# Designing a minibinder against RNA polymerase subunit sigma-24

This site on RNA polymerase subunit sigma-24 from Cytophagia poses a mixed chemical problem. Its mostly helical surface sets leucine, isoleucine and phenylalanine side chains among charged and polar groups, so a binder must cover greasy patches while accommodating neighbours that are costly to take out of water.

Target sequence: MKRSSDQIFDELLVLRCQDKDQTAVGLLWKRWQPKVLSWSYGFLKDQDQAYEIAQESWVSIIKCIHKLKDPALFRFWAYKIVQRRAADWIKQQQRERNSVHQFEVENISPSEAEPQGQMELMLAAIHDLPQQHQQVLRLFYLEKTPIKIIAQILDKPEGTVKSSLYHAREQLKKKLKYESYE

Starting binder, 74 residues: SIRKKARKALVKLIGGKMSAEEFEEEAKRLKEEAKSASKEEREALANIVKIGAEYAKFSPEHKEKGKKFIKALQ

Predicted complex (target, then binder):
Amino acid sequence: MKRSSDQIFDELLVLRCQDKDQTAVGLLWKRWQPKVLSWSYGFLKDQDQAYEIAQESWVSIIKCIHKLKDPALFRFWAYKIVQRRAADWIKQQQRERNSVHQFEVENISPSEAEPQGQMELMLAAIHDLPQQHQQVLRLFYLEKTPIKIIAQILDKPEGTVKSSLYHAREQLKKKLKYESYE
Amino acid sequence: SIRKKARKALVKLIGGKMSAEEFEEEAKRLKEEAKSASKEEREALANIVKIGAEYAKFSPEHKEKGKKFIKALQ
């Protein structure tokens, strides 16, 4: 299936952003912010933090967009930026928990994260997998990214991506089987 | 620069101010000019020309979306 007109429009927006066109920056943000936020939430499962990571990701996206050689790869290139920001935040949280416990804040926000239906259960199961497996599953099944492009995004050979997909599927299948066991 | 000229032509194509034939002629002129340009400039031009060629194949309904899209950029 060839590219849609919306994909072509996004590629033009990327080109105009590389020319520092602020109207194009605003339109790119407006068109892509829901997706960037969705990716951020998928990595963090914390709505307030997802907004912050999305904002930080946009700063990086606009700062580095001149380095993107092929505008057709914007979606996958931006995904990698969001993923890196989320991973950095997770690492920072682990470091803060490993340091001296310095404050206690008793603010508990209820979370409405209960899955509804088979798709919701699958998304929740993907979130519980190791980050590497989440990446390849989300790119391949949710973002419908060809293996060749996934390999470019992840800087890995296609064979490695295929192997990762296989192992990620097996872990997902095991996870779903366990949850249906209850 | 060649890249900038190509991007302007692409905007005109999508905005309906340049026909597919006119875009192809401009792409040929720019490819000739690019023979003395850097590898990066030639690659950027090739990407833009590919985008324009693919856009030219879209139905009239999608081309009307392109005109509205360009208006939003102005």

Every structure and every effect on binding described here comes from computation, not measurement. The starting binder meets the target through helices 1, 3 and 4 and the loop before helix 4. Each mutant carries one change to the baseline, the best binder so far, and is compared with it.

1. What happens with tyrosine in place of Gly66, in helix 4? Result: The change is predicted to diminish binding and is dropped. Glycine only grazes target Phe9, and the mutant cannot be placed reliably on the target. There may be too little room for a ring.

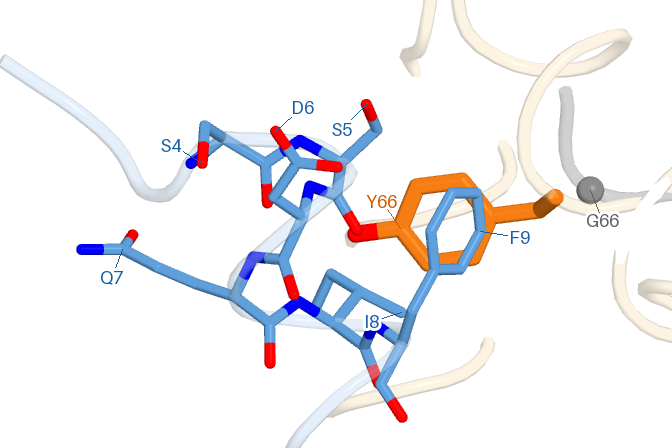
Tyrosine in place of Gly66, overlaid on the baseline pose near target Ser5, Ile8 and Phe9, with the old residue gray, the new one orange and the target's residues blue. Dashes in these pictures mark polar contacts in a single prediction; a bond that most other predictions lack is treated as absent in the text.

2. How does serine in place of Phe58, in the loop, fare? Result: It is predicted to diminish binding, so the baseline stands. Phenylalanine rests against target Arg3, Ser4, Ser5 and Ile8, whereas the mutant's bound position is uncertain. A small polar side chain probably cannot cover this patch.

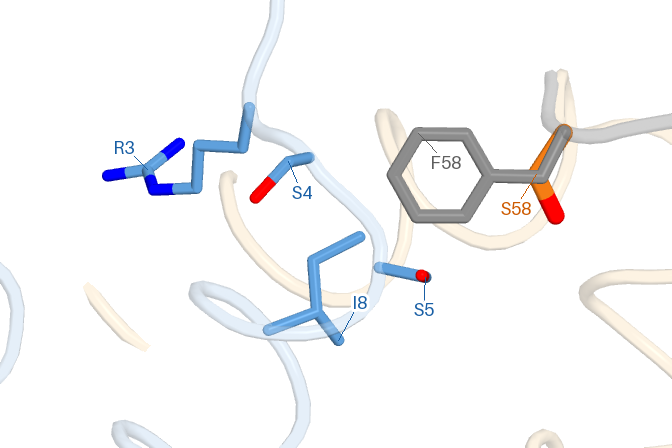
Serine in place of Phe58, beside target Arg3, Ser4, Ser5 and Ile8.

3. What is the effect of aspartate in place of His62, in helix 4? Result: This change is predicted to boost binding, and Asp62 joins the baseline. Histidine lies against target Ser5; aspartate keeps that contact and adds a hydrogen bond to it. A carboxylate is a good acceptor, which may outweigh the lost salt bridge between binder Lys65 and target Asp6.

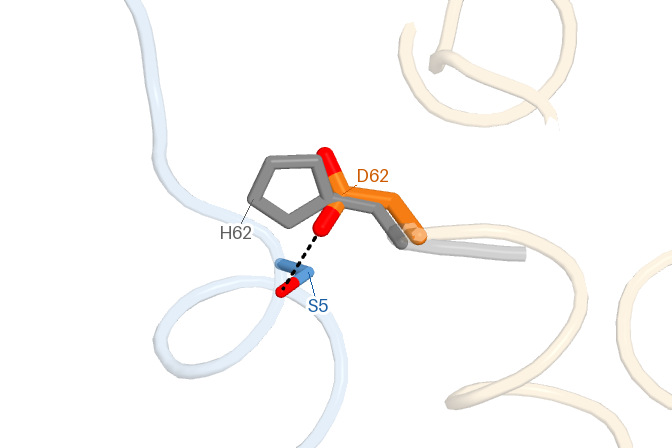
Aspartate in place of His62, beside target Ser5.

4. What follows from methionine in place of Lys65, in helix 4? Result: Methionine is predicted to diminish binding sharply, and lysine stays. Lysine leans on target Phe9, while the mutant has no dependable pose. Methionine could offer similar nonpolar contact, so the missing charge may matter.

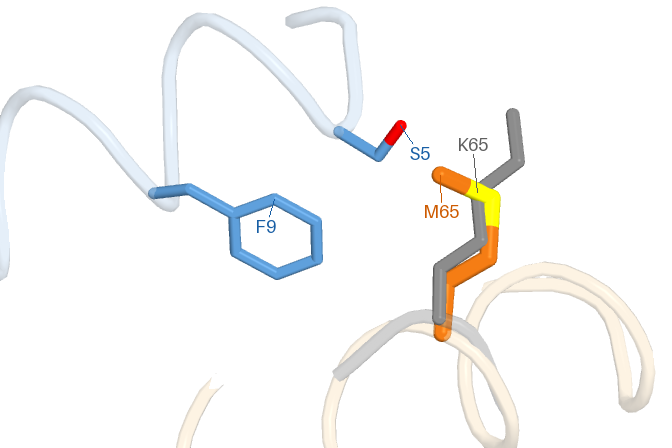
Methionine in place of Lys65, near target Ser5 and Phe9.

5. What does valine in place of Gly66 do? Result: It is predicted to diminish binding greatly and is discarded. Glycine's faint contact with target Phe9 gives way to an uncertain binding geometry. Taken with the tyrosine mutant, this suggests that helix 4 has little space for a side chain here.

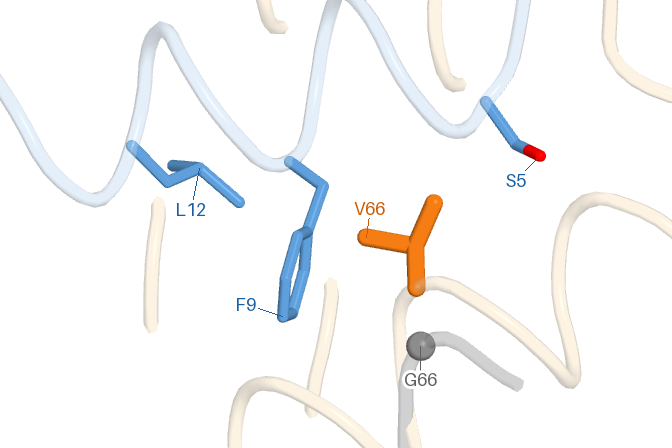
Valine in place of Gly66, near target Ser5, Phe9 and Leu12.

6. What happens with methionine in place of Phe58? Result: The change is predicted to boost binding greatly, and Met58 is carried forward. In this baseline phenylalanine touches target Ser4, Ser5 and Ile8, as does methionine, so the contacts alone do not explain the gain. A flexible chain may fit better than a ring while retaining the nonpolar bulk that serine lacks.

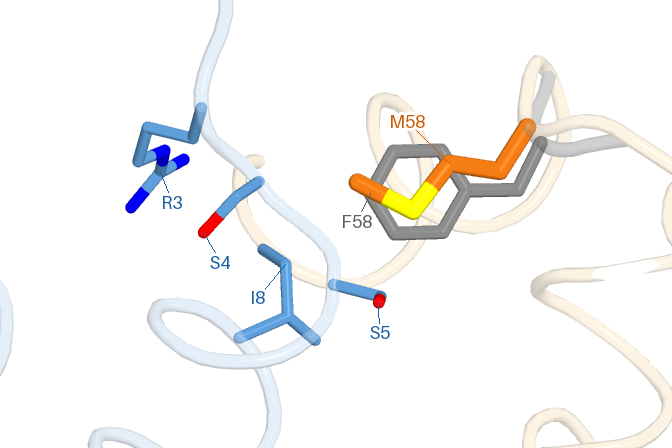
Methionine in place of Phe58, beside target Arg3, Ser4, Ser5 and Ile8.

7. How does glutamine in place of Ile51, in helix 3, fare? Result: Glutamine is predicted to diminish binding and is not kept. It trades isoleucine's packing against target Ile8 and Glu11 for a hydrogen bond to Glu11. Binder Lys65 regains its salt bridge to target Asp6, but binder Arg7 stops packing against target Asp19, and binder Asn47 loses target Pro71 and its hydrogen bond to the target's Lys69 backbone. The polar gains apparently do not repay these losses.

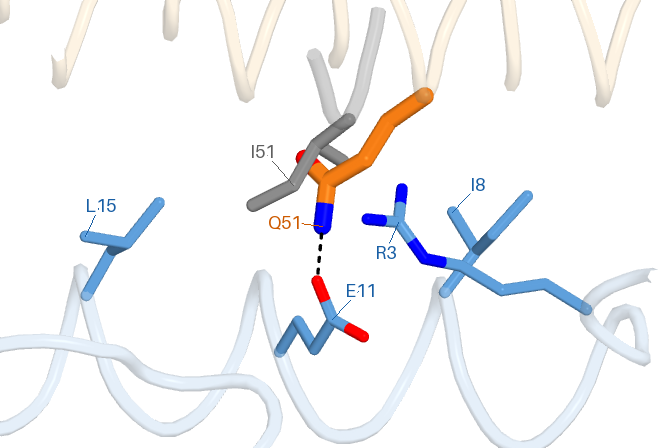
Glutamine in place of Ile51, among target Arg3, Ile8, Glu11 and Leu15.

8. What is the effect of tyrosine in place of Lys65? Result: It is predicted to diminish binding steeply, leaving the baseline unchanged. Tyrosine meets target Phe9 as lysine does, but binder Val11 loses target Leu12 and binder Met58 loses target Ser4. As with methionine, nonpolar surface seems no substitute for lysine's charged chain.

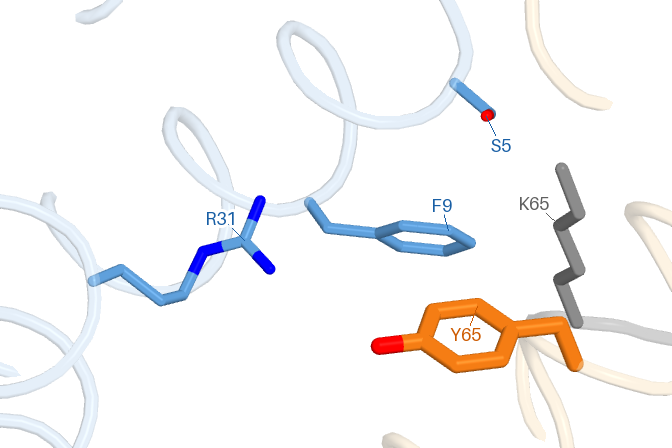
Tyrosine in place of Lys65, with target Ser5, Phe9 and Arg31.

9. What does phenylalanine in place of Ala72, in helix 4, do? Result: The change is predicted to diminish binding, so alanine remains. Alanine just brushes target Thr23 and Leu27, while the ring settles against Leu27. This fuller contact leaves the decline unexplained.

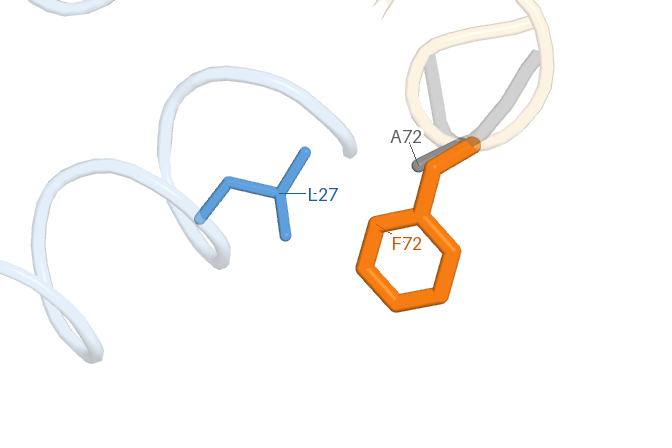
Phenylalanine in place of Ala72, beside target Leu27.

10. What follows from threonine in place of Lys50, in helix 3? Result: Threonine is predicted to diminish binding and is set aside. It removes a positive charge close to target Arg3 but scarcely reaches that residue, and binder Asn47 loses contact with target Pro71. Threonine's poorer fit to helices may cost more than easing the repulsion saves.

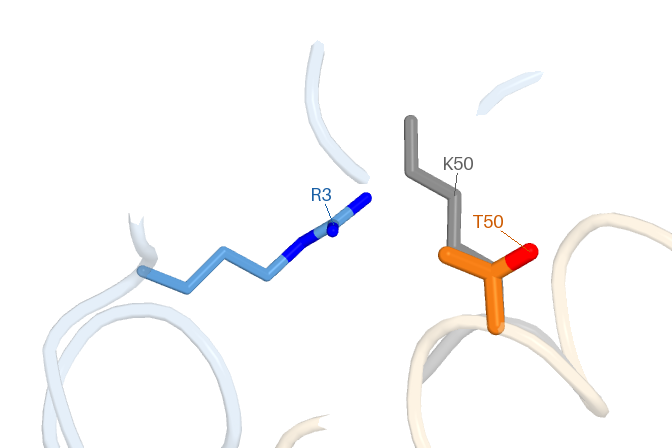
Threonine in place of Lys50, near target Arg3.

11. How does isoleucine in place of Phe69, in helix 4, fare? Result: It is predicted to diminish binding severely, and Phe69 stays. The ring spans target Phe9 and Leu13, whereas isoleucine reaches only Phe9. Binder Ile51, Glu54 and Met58 pick up contacts, but binder Val11 loses target Leu12, and binder Ile51 and Tyr55 lose target Ile8. The broad ring may help seat the whole interface.

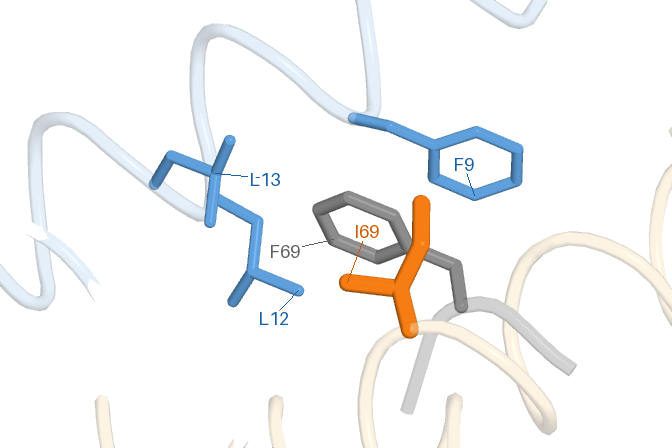
Isoleucine in place of Phe69, beside target Phe9, Leu12 and Leu13.

12. What happens with glycine in place of Leu73, in helix 4? Result: This change is predicted to diminish binding greatly and is dropped. Leucine nestles among target Leu13, Thr23, Ala24 and Leu27; without it, no trustworthy pose emerges. Glycine probably leaves this largely nonpolar patch uncovered and may loosen the helix end.

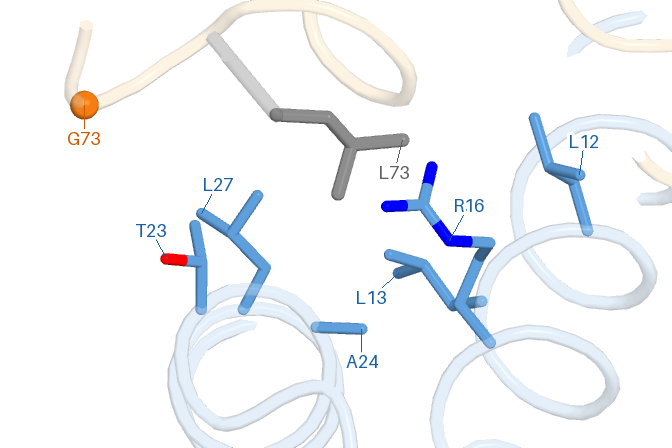
Glycine in place of Leu73, overlaid on the baseline pose near target Leu13, Thr23, Ala24 and Leu27.

13. What is the effect of methionine in place of Ile14, in helix 1? Result: Methionine is predicted to diminish binding sharply, so isoleucine is retained. Isoleucine contacts target Phe9, and methionine extends to Ile8 and Leu12 as well. However, binder Val11 parts from target Leu12 and binder Met58 from target Ser4, suggesting that the longer chain disturbs the surrounding fit.

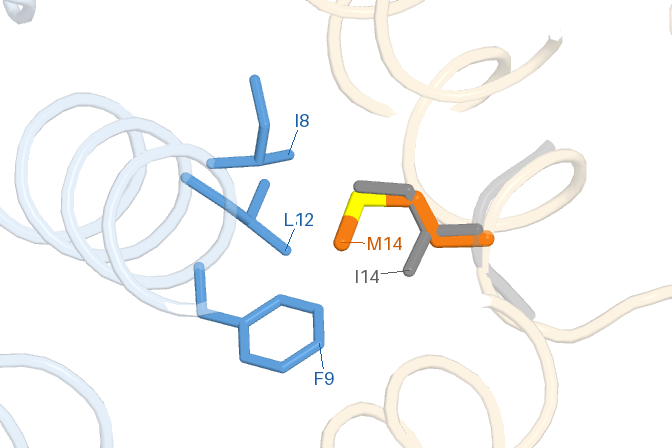
Methionine in place of Ile14, beside target Ile8, Phe9 and Leu12.

14. What does valine in place of Arg7, in helix 1, do? Result: It is predicted to boost binding, and Val7 enters the baseline. Valine keeps arginine's contact with target Leu15 but gives up its packing and salt bridge with target Asp19. The binder's own Arg3 takes over that bridge and hydrogen bonds to target Gln18 and the Leu15 backbone, although binder Asn47 loses target Pro71. The smaller side chain may clear the way for a better placed arginine.

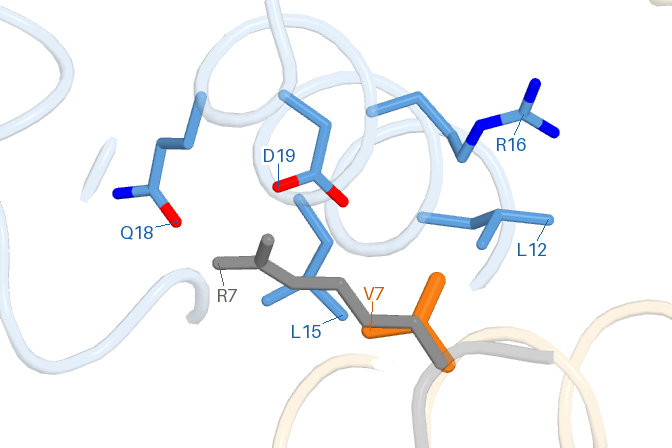
Valine in place of Arg7, near target Leu15, Gln18 and Asp19.

15. What follows from leucine in place of Ile51? Result: The change is predicted to leave binding about the same, and the baseline keeps isoleucine. Packing shifts from target Ile8 and Glu11 to target Arg3 and Glu11. Binder Val7 gains target Arg16 and binder Lys65 pairs with target Asp6, while binder Asn47 loses its hydrogen bond to target Lys69. Given the glutamine mutant, nonpolar character seems more important here than exact shape.

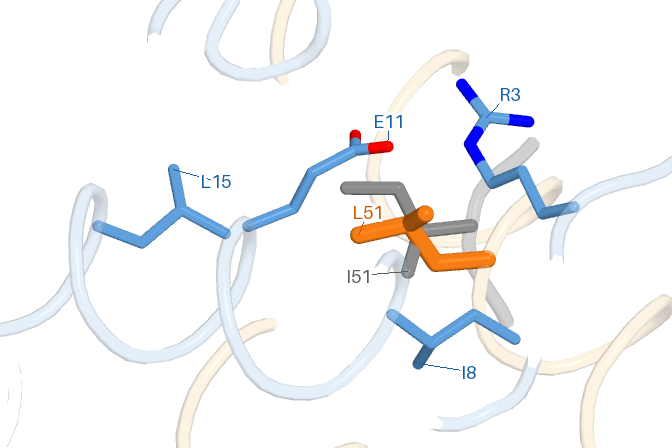
Leucine in place of Ile51, among target Arg3, Ile8, Glu11 and Leu15.

The best design carries Val7, Met58 and Asp62. Together these changes are predicted to boost binding greatly over the start, and the interface is modelled with confidence.

Final binder: SIRKKAVKALVKLIGGKMSAEEFEEEAKRLKEEAKSASKEEREALANIVKIGAEYAKMSPEDKEKGKKFIKALQ

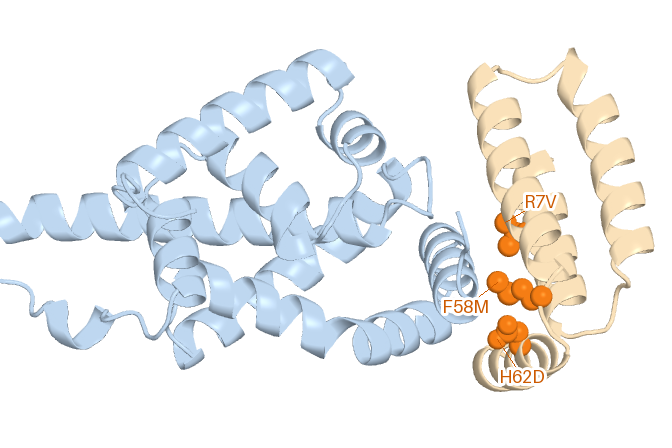
The final complex, with the target pale blue, the binder pale orange and the side chains that differ from the start as orange spheres.

The predictions favor a binder that covers the target's nonpolar stretch from Ile8 to Leu15 with Val7, Leu10, Val11, Ile14, Ile48, Tyr55 and isoleucine or leucine at position 51. They also favor a ring at binder position 69 across target Phe9 and Leu13, leucine at 73 against target Ala24 and Leu27, and flexible, nonpolar methionine at 58.

Around this core, the preferred polar pairings are binder Asp62 with target Ser5, and binder Arg3 with target Gln18 and Asp19. The predictions support keeping binder Lys50, Lys65 and Gly66. They argue against added bulk at binder positions 66 and 72, a longer chain at 14, polar replacements at 51 and 58, and smaller side chains at 69 and 73.